# Mutating a minibinder against an HxlR family regulator

Target, an HxlR family transcriptional regulator from Euryarchaeota: MKNHCKDACLCPITGIIDVVAKKWSVCIVSLLGSYECMRFNEIKRELTGISPKSLSDRLRELHREGLIHKKVYAEVPLRVEYSLTEDGRCLFEALKPLMEWVTERRSTT

Starting binder, 84 residues: SKEFIKLMRKLFKKHEKKILKEAKKFIESEDEYPKLSDEELISKFMSQLKALLGEDKETIDDAADAAEGIALDEFWDAFAEASQ

The two are predicted to dock like this:
């Protein structure tokens, strides 16, 4: 037997792919990459159809994985803002070719 | 919810700085409790607030009841609205 699989194989690697692959996670990262920072209700408004529970769960997971910042300002009114970390920004950039492929795929008859 | 916001506004009138400082501290520590649900986290915060303030316990209990069933970040947005 002489067949070789060069470095073309992608394997499931870590638990982080489980977080990134969940419904809405890519959308959230893409949204935060397009804006400097956003509040919870702003994110929810942009992601039509997401439940508050799902959004909250995804944000906690993304924060736990070090992909987003949660910044809290003890001011009036209390302000909680989400933004990408350096790692999250890297993920956002890595997602652009995928999103372009998805967009091109949908526009092909 | 409207009822939660109404009750929290009463508390903010008396304890604004204490409540804001406690909320910031709690939100920054939420990752220390990865196994707690949204409901358990909200309940934990409201219990800490009750211990911190030492008074208005009925108002705090009523506010906790009014927050039942909402998502954690939705809770914090309502909390922020109440603070203004």
């Amino acid at each position: 037997m002489k067949n070789h699989c060069k470095d073309a194989c992608l394997c499931p690697i870590t638990g982080i792919i489980d977080v990134v692959a969940k419904k809405w996670s890519v959308c959230i990262v893409s949204l935060l990459g397009s804006y400097e920072c956003m509040r919870f209700n702003e994110i929810k408004r942009e992601l039509t159809g997401i439940s508050p529970k799902s959004l909250s769960d995804r944000l906690r997971e993304l924060h736990r994985e070090g992909l987003i910042h949660k910044k809290v300002y003890a001011e009036v009114p209390l302000r909680v803002e989400y933004s990408l970390t350096e790692d999250g920004r890297c993920l956002f950039e890595a997602l652009k070719p995928l999103m372009e492929w998805v967009t091109e795929r949908r526009s092909t008859t | 919810s409207k009822e939660f916001i109404k009750l929290m506004r009463k508390l903010f009138k008396k304890h604004e700085k204490k409540i804001l400082k406690e909320a910031k501290k709690f939100i920054e520590s939420e990752d220390e409790y990865p196994k707690l649900s949204d409901e358990e986290l909200i309940s934990k915060f409201m219990s800490q607030l009750k211990a911190l303030l030492g008074e208005d316990k009925e108002t705090i209990d009523d506010a906790a009841d009014a927050a039942e069933g909402i998502a954690l970040d939705e809770f914090w947005d309502a909390f922020a609205e109440a603070s203004q």

The target site spans helices (including Phe40, Pro52, Ser56 and Arg60), strands (Lys70, Val72, Val80, Tyr82) and a loop from Ala74 to Leu78. All structures and binding outcomes here are computed predictions, not experimental measurements. Each mutant is made from the incumbent, the best design so far, and only improvements are carried forward.

## Mutant 1

Q: Binder Leu41 (helix 2) grazes target Arg60, and binder Leu72 (helix 4) grazes target Ser56 and Arg60. With phenylalanine in place of both, would predicted binding be better or worse?

A: Worse than the start. No reliable binding pose emerges, so contacts cannot show which ring is responsible.

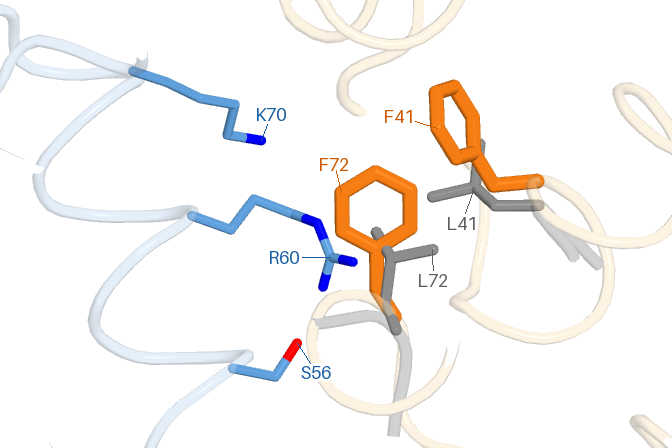
Phenylalanine in place of Leu41 and Leu72, with old side chains gray, new ones orange, and target Ser56, Arg60 and Lys70 blue. Dashes in these pictures mark polar contacts in a single prediction; some don't hold up in repeat predictions, and the text doesn't count them.

## Mutant 2

Q: Binder Glu16 (helix 1) rests against target Val76, while binder Ser83 (helix 4) hydrogen-bonds to target Leu78's backbone. Do methionine in place of Glu16 and phenylalanine in place of Ser83 make the binder stickier?

A: No, it is predicted to be less sticky, and its placement is uncertain. Losing the serine hydroxyl may contribute.

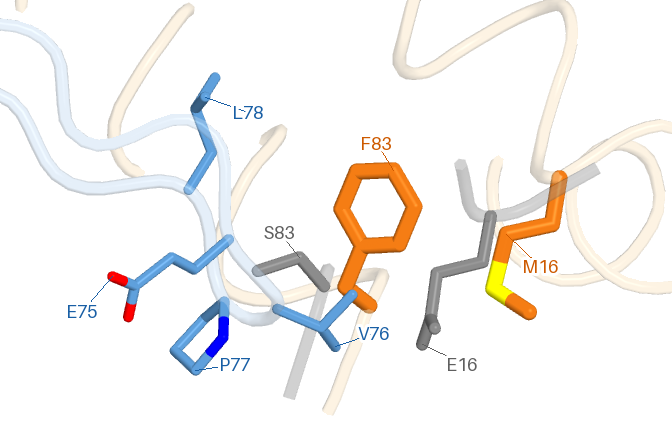
Methionine in place of Glu16 and phenylalanine in place of Ser83, with target Val76 and Leu78.

## Mutant 3

Q: Binder Thr59 (helix 3) has no lasting target contact. Binder Asp73 (helix 4) touches target Phe40 and hydrogen-bonds to target Ser56 and Tyr82. How do isoleucine in place of Thr59 and glutamate in place of Asp73 alter the interaction?

A: The modelled interaction is essentially unaltered. Glutamate gains a salt bridge to target Lys70 but loses the Ser56 hydrogen bonds, perhaps an even trade.

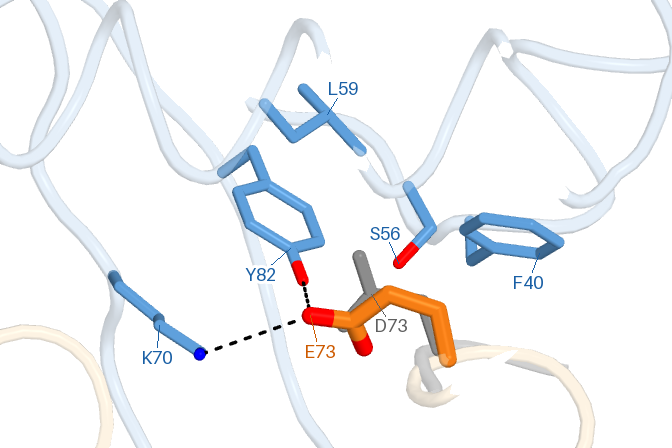
Glutamate in place of Asp73, with target Ser56, Lys70 and Tyr82.

## Mutant 4

Q: Binder Glu74 (helix 4) lies against target Pro52. True or false: tyrosine in place of Glu74 leaves binding about equal?

A: False; predicted binding is far worse, with no dependable pose. The bulky ring may not fit beside the proline.

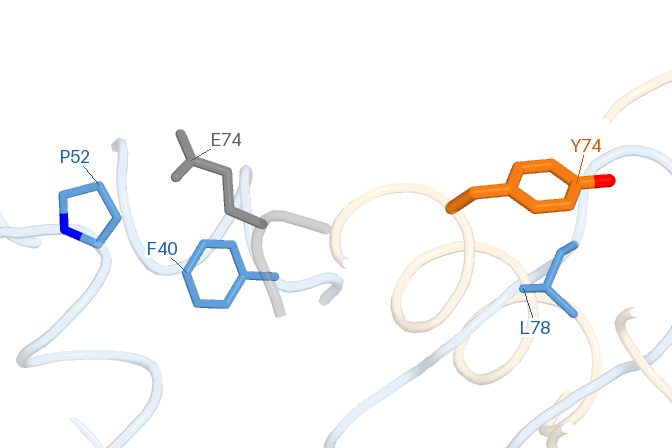
Tyrosine in place of Glu74, overlaid on the earlier pose, with target Phe40, Pro52 and Leu78.

## Mutant 5

Q: Binder Leu72 lightly touches target Ser56 and Arg60. With only phenylalanine in place of Leu72, is binding worse?

A: No, it is predicted to be better, and this becomes the incumbent. The ring itself makes little contact, but new salt bridges join binder Glu30 to target Arg60 and binder Asp73 to target Lys70, suggesting an indirect benefit. This also implicates the Leu41 mutation in mutant 1.

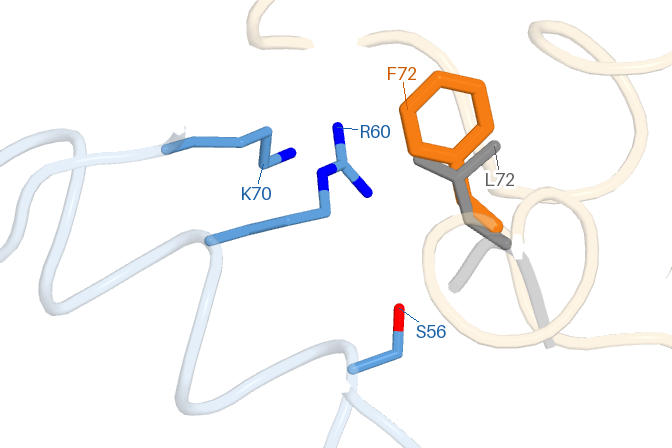
Phenylalanine in place of Leu72, with target Ser56, Arg60 and Lys70.

## Mutant 6

Q: Binder Asp38 (helix 2) pairs with target Arg60 but sits near the like-charged target Asp57. Would tryptophan in place of Asp38 give better or worse binding?

A: Worse, as modelled. Tryptophan only skims the surface, and losing the salt bridge probably outweighs any relief from repulsion.

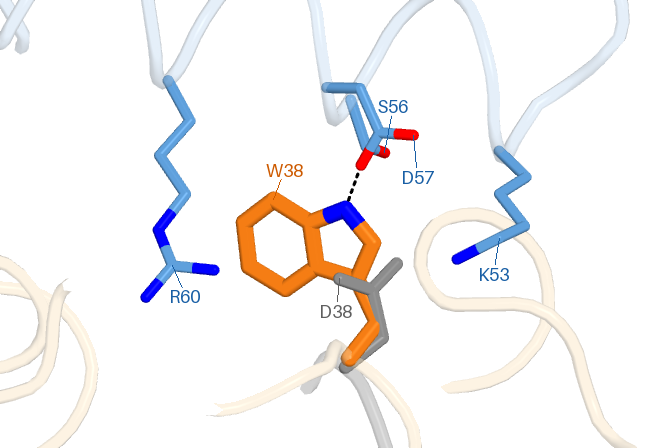
Tryptophan in place of Asp38, with target Lys53, Asp57 and Arg60.

## Mutant 7

Q: Binder Lys24 (helix 1) lies across target Val72 and Ala74, and binder Leu41 grazes target Arg60. Do glycine in place of Lys24 and methionine in place of Leu41 make the binder stickier?

A: No, the prediction is less sticky. Both new residues scarcely reach the target. Glycine may loosen the helix, or methionine may disturb internal packing.

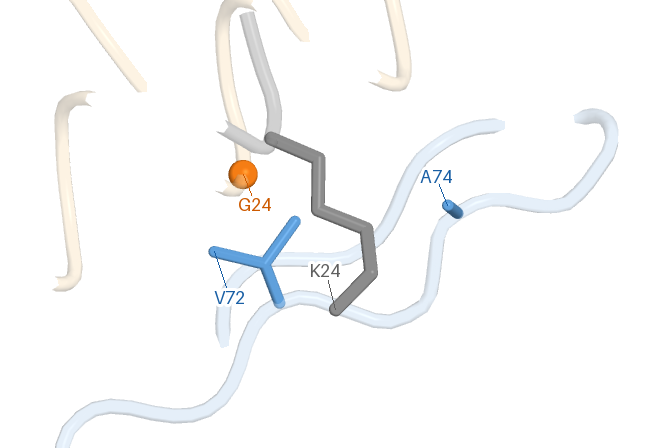
Glycine in place of Lys24, with target Val72 and Ala74.

## Mutant 8

Q: Binder Ala80 (helix 4) sits against target Leu78. How does leucine in place of Ala80 alter the interaction?

A: The predicted interaction is greatly diminished, with no trustworthy pose. There is probably room for a methyl group here but not for leucine.

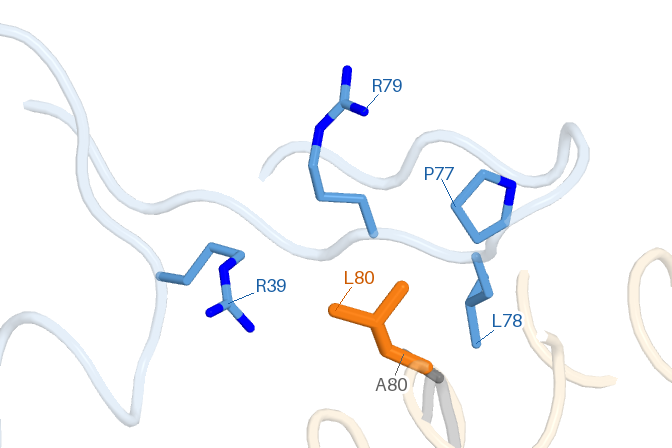
Leucine in place of Ala80, with target Pro77, Leu78 and Arg79.

## Mutant 9

Q: Binder Leu20 (helix 1) touches target Leu78, binder Glu74 touches target Phe40 and Pro52, and binder Asp77 (helix 4) hydrogen-bonds to target Asn41. True or false: binding stays about equal with isoleucine in place of Leu20, tyrosine in place of Glu74 and serine in place of Asp77?

A: False; computed binding is far worse and the pose is unresolved. The tyrosine, damaging alone, could explain this, leaving the other mutations unjudged.

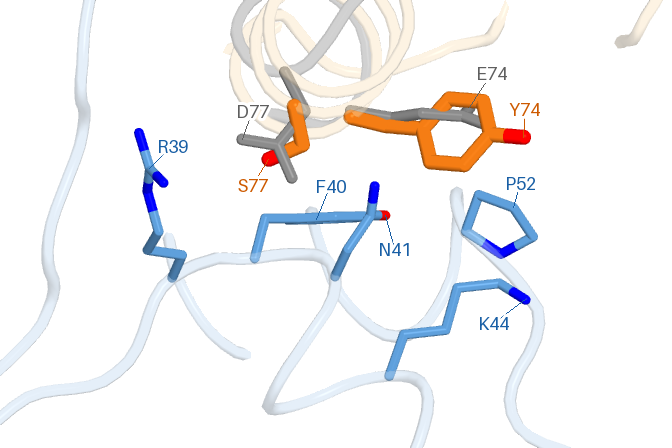
Tyrosine in place of Glu74 and serine in place of Asp77, with target Phe40, Asn41 and Pro52.

## Mutant 10

Q: Binder Glu16 touches target Val76, while binder Asp73 bonds with target Ser56, Lys70 and Tyr82. Is binding worse with glutamine in place of Glu16 and glutamate in place of Asp73?

A: No, predicted binding is better, and both mutations are kept. Glutamine still touches Val76. Glutamate retains the Lys70 salt bridge and Tyr82 hydrogen bond while adding packing against target Leu59 and Arg60. Its reach may help, but mutant 3 showed no net gain, so the glutamine or binder Phe72 may matter too.

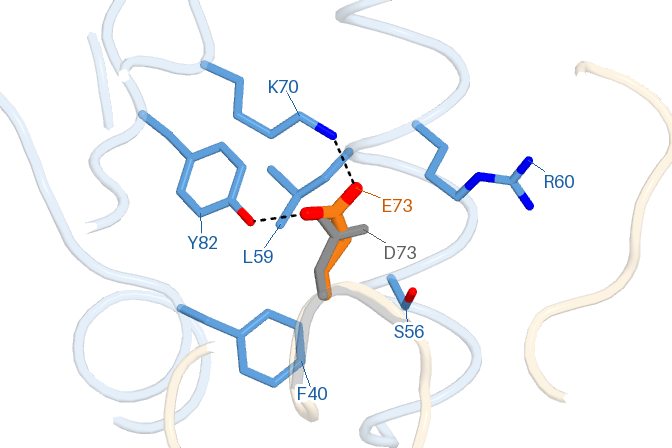
Glutamate in place of Asp73, with target Leu59, Arg60, Lys70 and Tyr82.

## Mutant 11

Q: Binder Glu73 bonds with target Lys70 and Tyr82, and binder Ser83 with target Leu78's backbone. Would leucine in place of Glu73 and alanine in place of Ser83 give better or worse binding?

A: Far worse, by prediction. Leucine preserves the packing, but all three polar links vanish, suggesting that shape alone is insufficient.

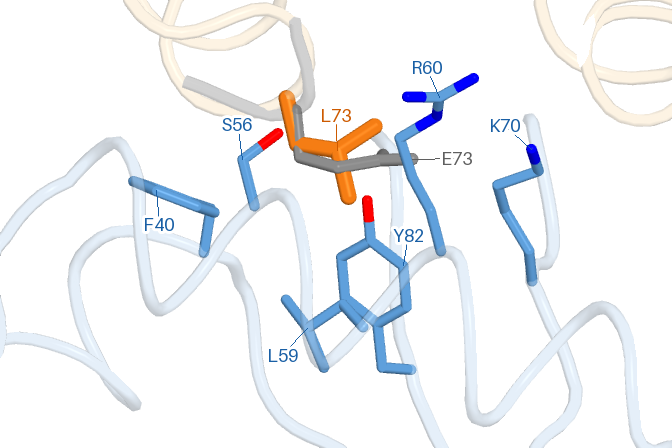
Leucine in place of Glu73, with target Phe40, Lys70 and Tyr82.

## Mutant 12

Q: Binder Glu30 (helix 1) forms salt bridges with target Arg60 and Lys70, and binder Glu73 shares that lysine. Do lysine in place of Glu30 and phenylalanine in place of Glu73 make the binder stickier?

A: No, it is expected to be far less sticky, and it cannot be placed reliably. Removing two acids and adding a positive charge probably clashes with this basic patch.

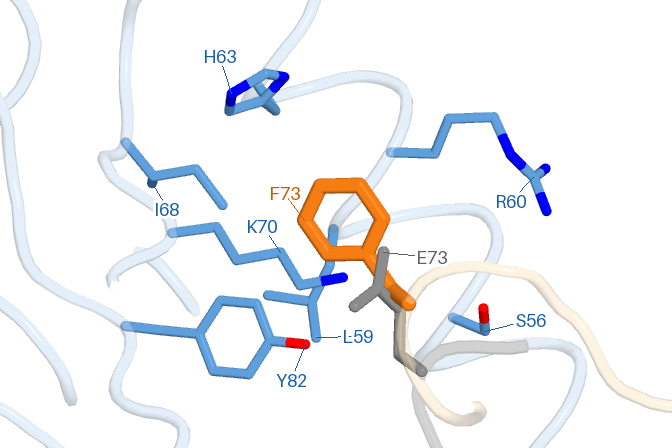
Phenylalanine in place of Glu73, with target Arg60, Lys70 and Tyr82.

## Mutant 13

Q: Binder Ile27 (helix 1) rests on target Lys70 and Val72, while binder Asp77 pairs with target Arg39 and hydrogen-bonds to target Asn41. How do tyrosine in place of Ile27 and glutamine in place of Asp77 alter the interaction?

A: The computed interaction is sharply diminished. Tyrosine reaches target Val80, but the Arg39 salt bridge disappears, as do binder backbone hydrogen bonds to target Ser56 and Arg60. Lost charge or a shift forced by the ring could be responsible.

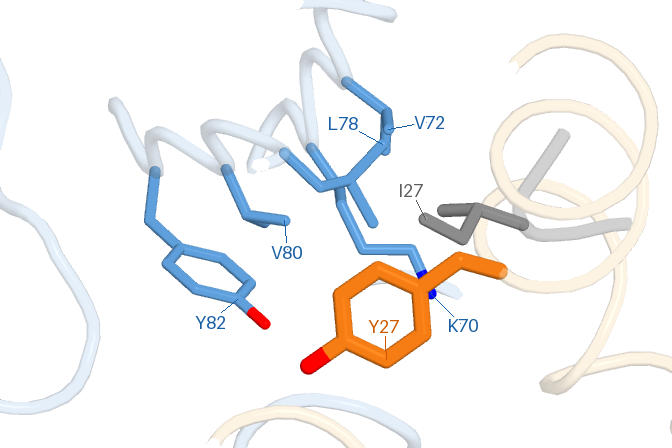
Tyrosine in place of Ile27, with target Lys70, Val72 and Val80.

## Mutant 14

Q: Binder Lys24 contacts target Val72 and Ala74, while binder Ala71, in a loop, brushes target Pro52, Lys53 and Ser56. True or false: alanine in place of Lys24 and glycine in place of Ala71 leave binding about equal?

A: False; predicted binding is better, giving a new incumbent. Alanine keeps the Val72 contact, and binder Glu74 gains a backbone hydrogen bond to target Ser56, though some other contacts go. Alanine may support helix 1 while glycine lets helix 4 settle, but neither is tested alone.

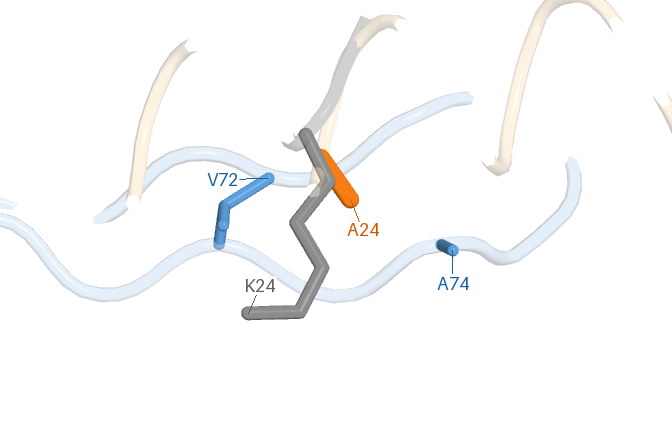
Alanine in place of Lys24, with target Val72 and Ala74.

## Mutant 15

Q: Binder Leu41 grazes target Arg60, and binder Glu74 contacts target Pro52 and Ser56. Is binding worse with glycine in place of Leu41 and aspartate in place of Glu74?

A: Yes, it is modelled as far worse, without a credible pose. Glycine may destabilize helix 2, and aspartate may fall short of the proline.

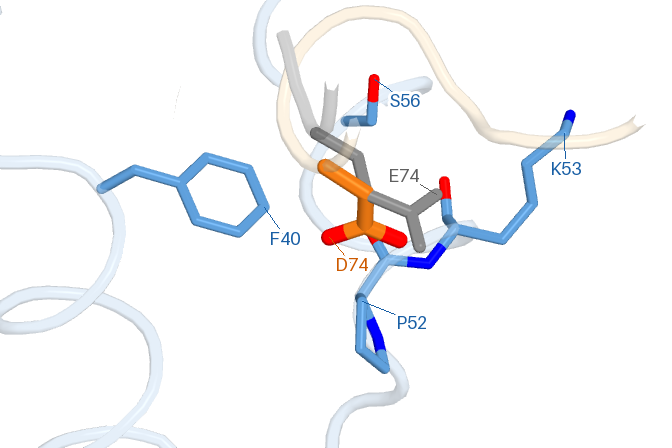
Aspartate in place of Glu74, overlaid on the earlier pose, with target Pro52 and Ser56.

## Mutant 16

Q: Binder Ile27 touches target Val72, and binder Gly69, in a loop, brushes target Lys53. Would methionine in place of Ile27 and glutamine in place of Gly69 give better or worse binding?

A: Worse, as predicted. Methionine adds contact with target Val80, but binder Glu28 loses target Val72, and glutamine gains nothing. The strand may suit compact isoleucine, or the loop may need glycine's flexibility.

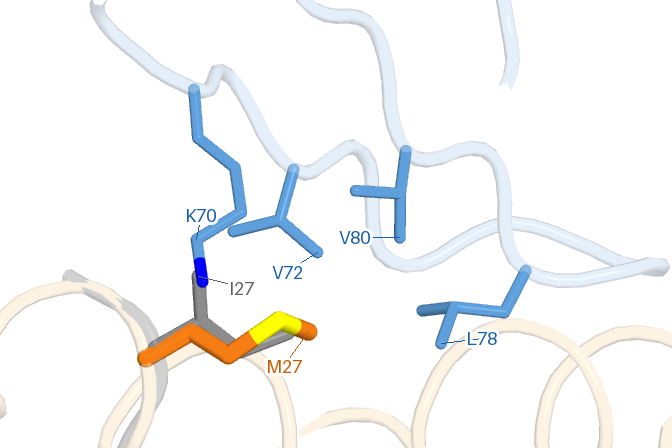
Methionine in place of Ile27, with target Val72 and Val80.

## Mutant 17

Q: Binder Glu58 (helix 3) has no stable target contact, binder Ile70 (loop) grazes target Lys53, and binder Phe79 (helix 4) leans on target Leu78. Do histidine in place of Glu58, methionine in place of Ile70 and valine in place of Phe79 make the binder stickier?

A: Yes, it is predicted to be stickier, and all three are kept. None makes much target contact, although binder Leu20 now reaches target Glu75. The contacts do not clearly explain the gain.

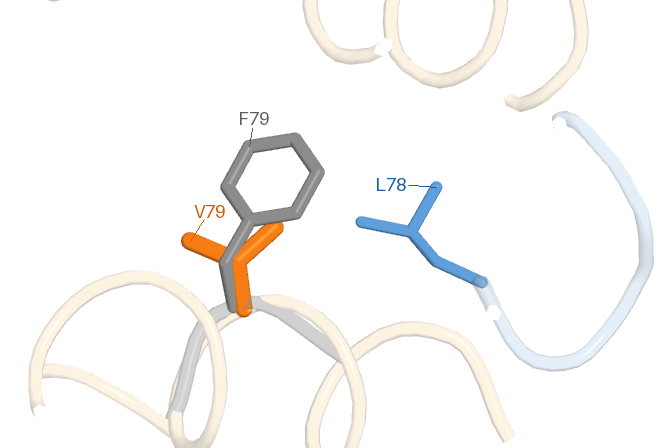
Valine in place of Phe79, with target Leu78.

## Mutant 18

Q: Binder Ala24 touches target Val72, and binder Glu73 bonds with target Lys70 and Tyr82. How do serine in place of Ala24 and valine in place of Glu73 alter the interaction?

A: The predicted interaction is much diminished. Serine makes only glancing contact, and valine keeps most of the packing but loses both bonds. As in mutant 11, the missing carboxylate is a likely cause.

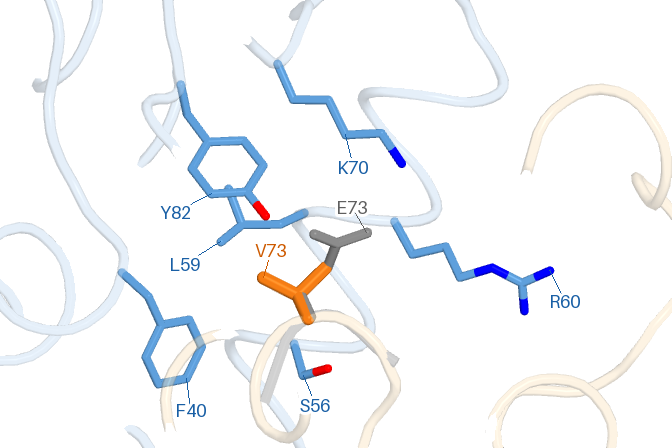
Valine in place of Glu73, with target Phe40, Lys70 and Tyr82.

## What this target wants

The best design is mutant 17, predicted to bind far better than the start: SKEFIKLMRKLFKKHQKKILKEAAKFIESEDEYPKLSDEELISKFMSQLKALLGEDKHTIDDAADAAEGMGFEEFWDAVAEASQ

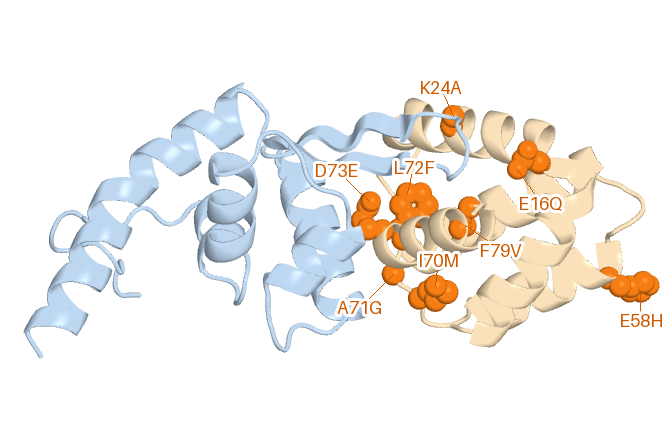
The final complex, with the target pale blue, the binder pale orange and side chains that differ from the start as orange spheres.

The predictions favor acidic binder residues facing target Arg60 and Lys70. Binder Glu73 is central, combining broad packing with bonds to target Lys70 and Tyr82, and binder Glu30 and Asp38 supply further salt bridges.

Along binder helix 4, they favor phenylalanine at 72, glutamate at 74 against target Pro52, and a small alanine at 80 against target Leu78. Binder Asp77 and Ser83 also seem worth keeping, though neither is mutated alone. On binder helix 1, the modest nonpolar side chains of Leu20, Ala24 and Ile27 cover target Leu78 and Val72.

The predictions disfavor bulky replacements at binder positions 38, 74 and 80. Less certainly, because the evidence comes from combined mutations, they also disfavor a nonpolar residue at 73, a positive charge at 30, and replacing binder Leu41 or Ile27.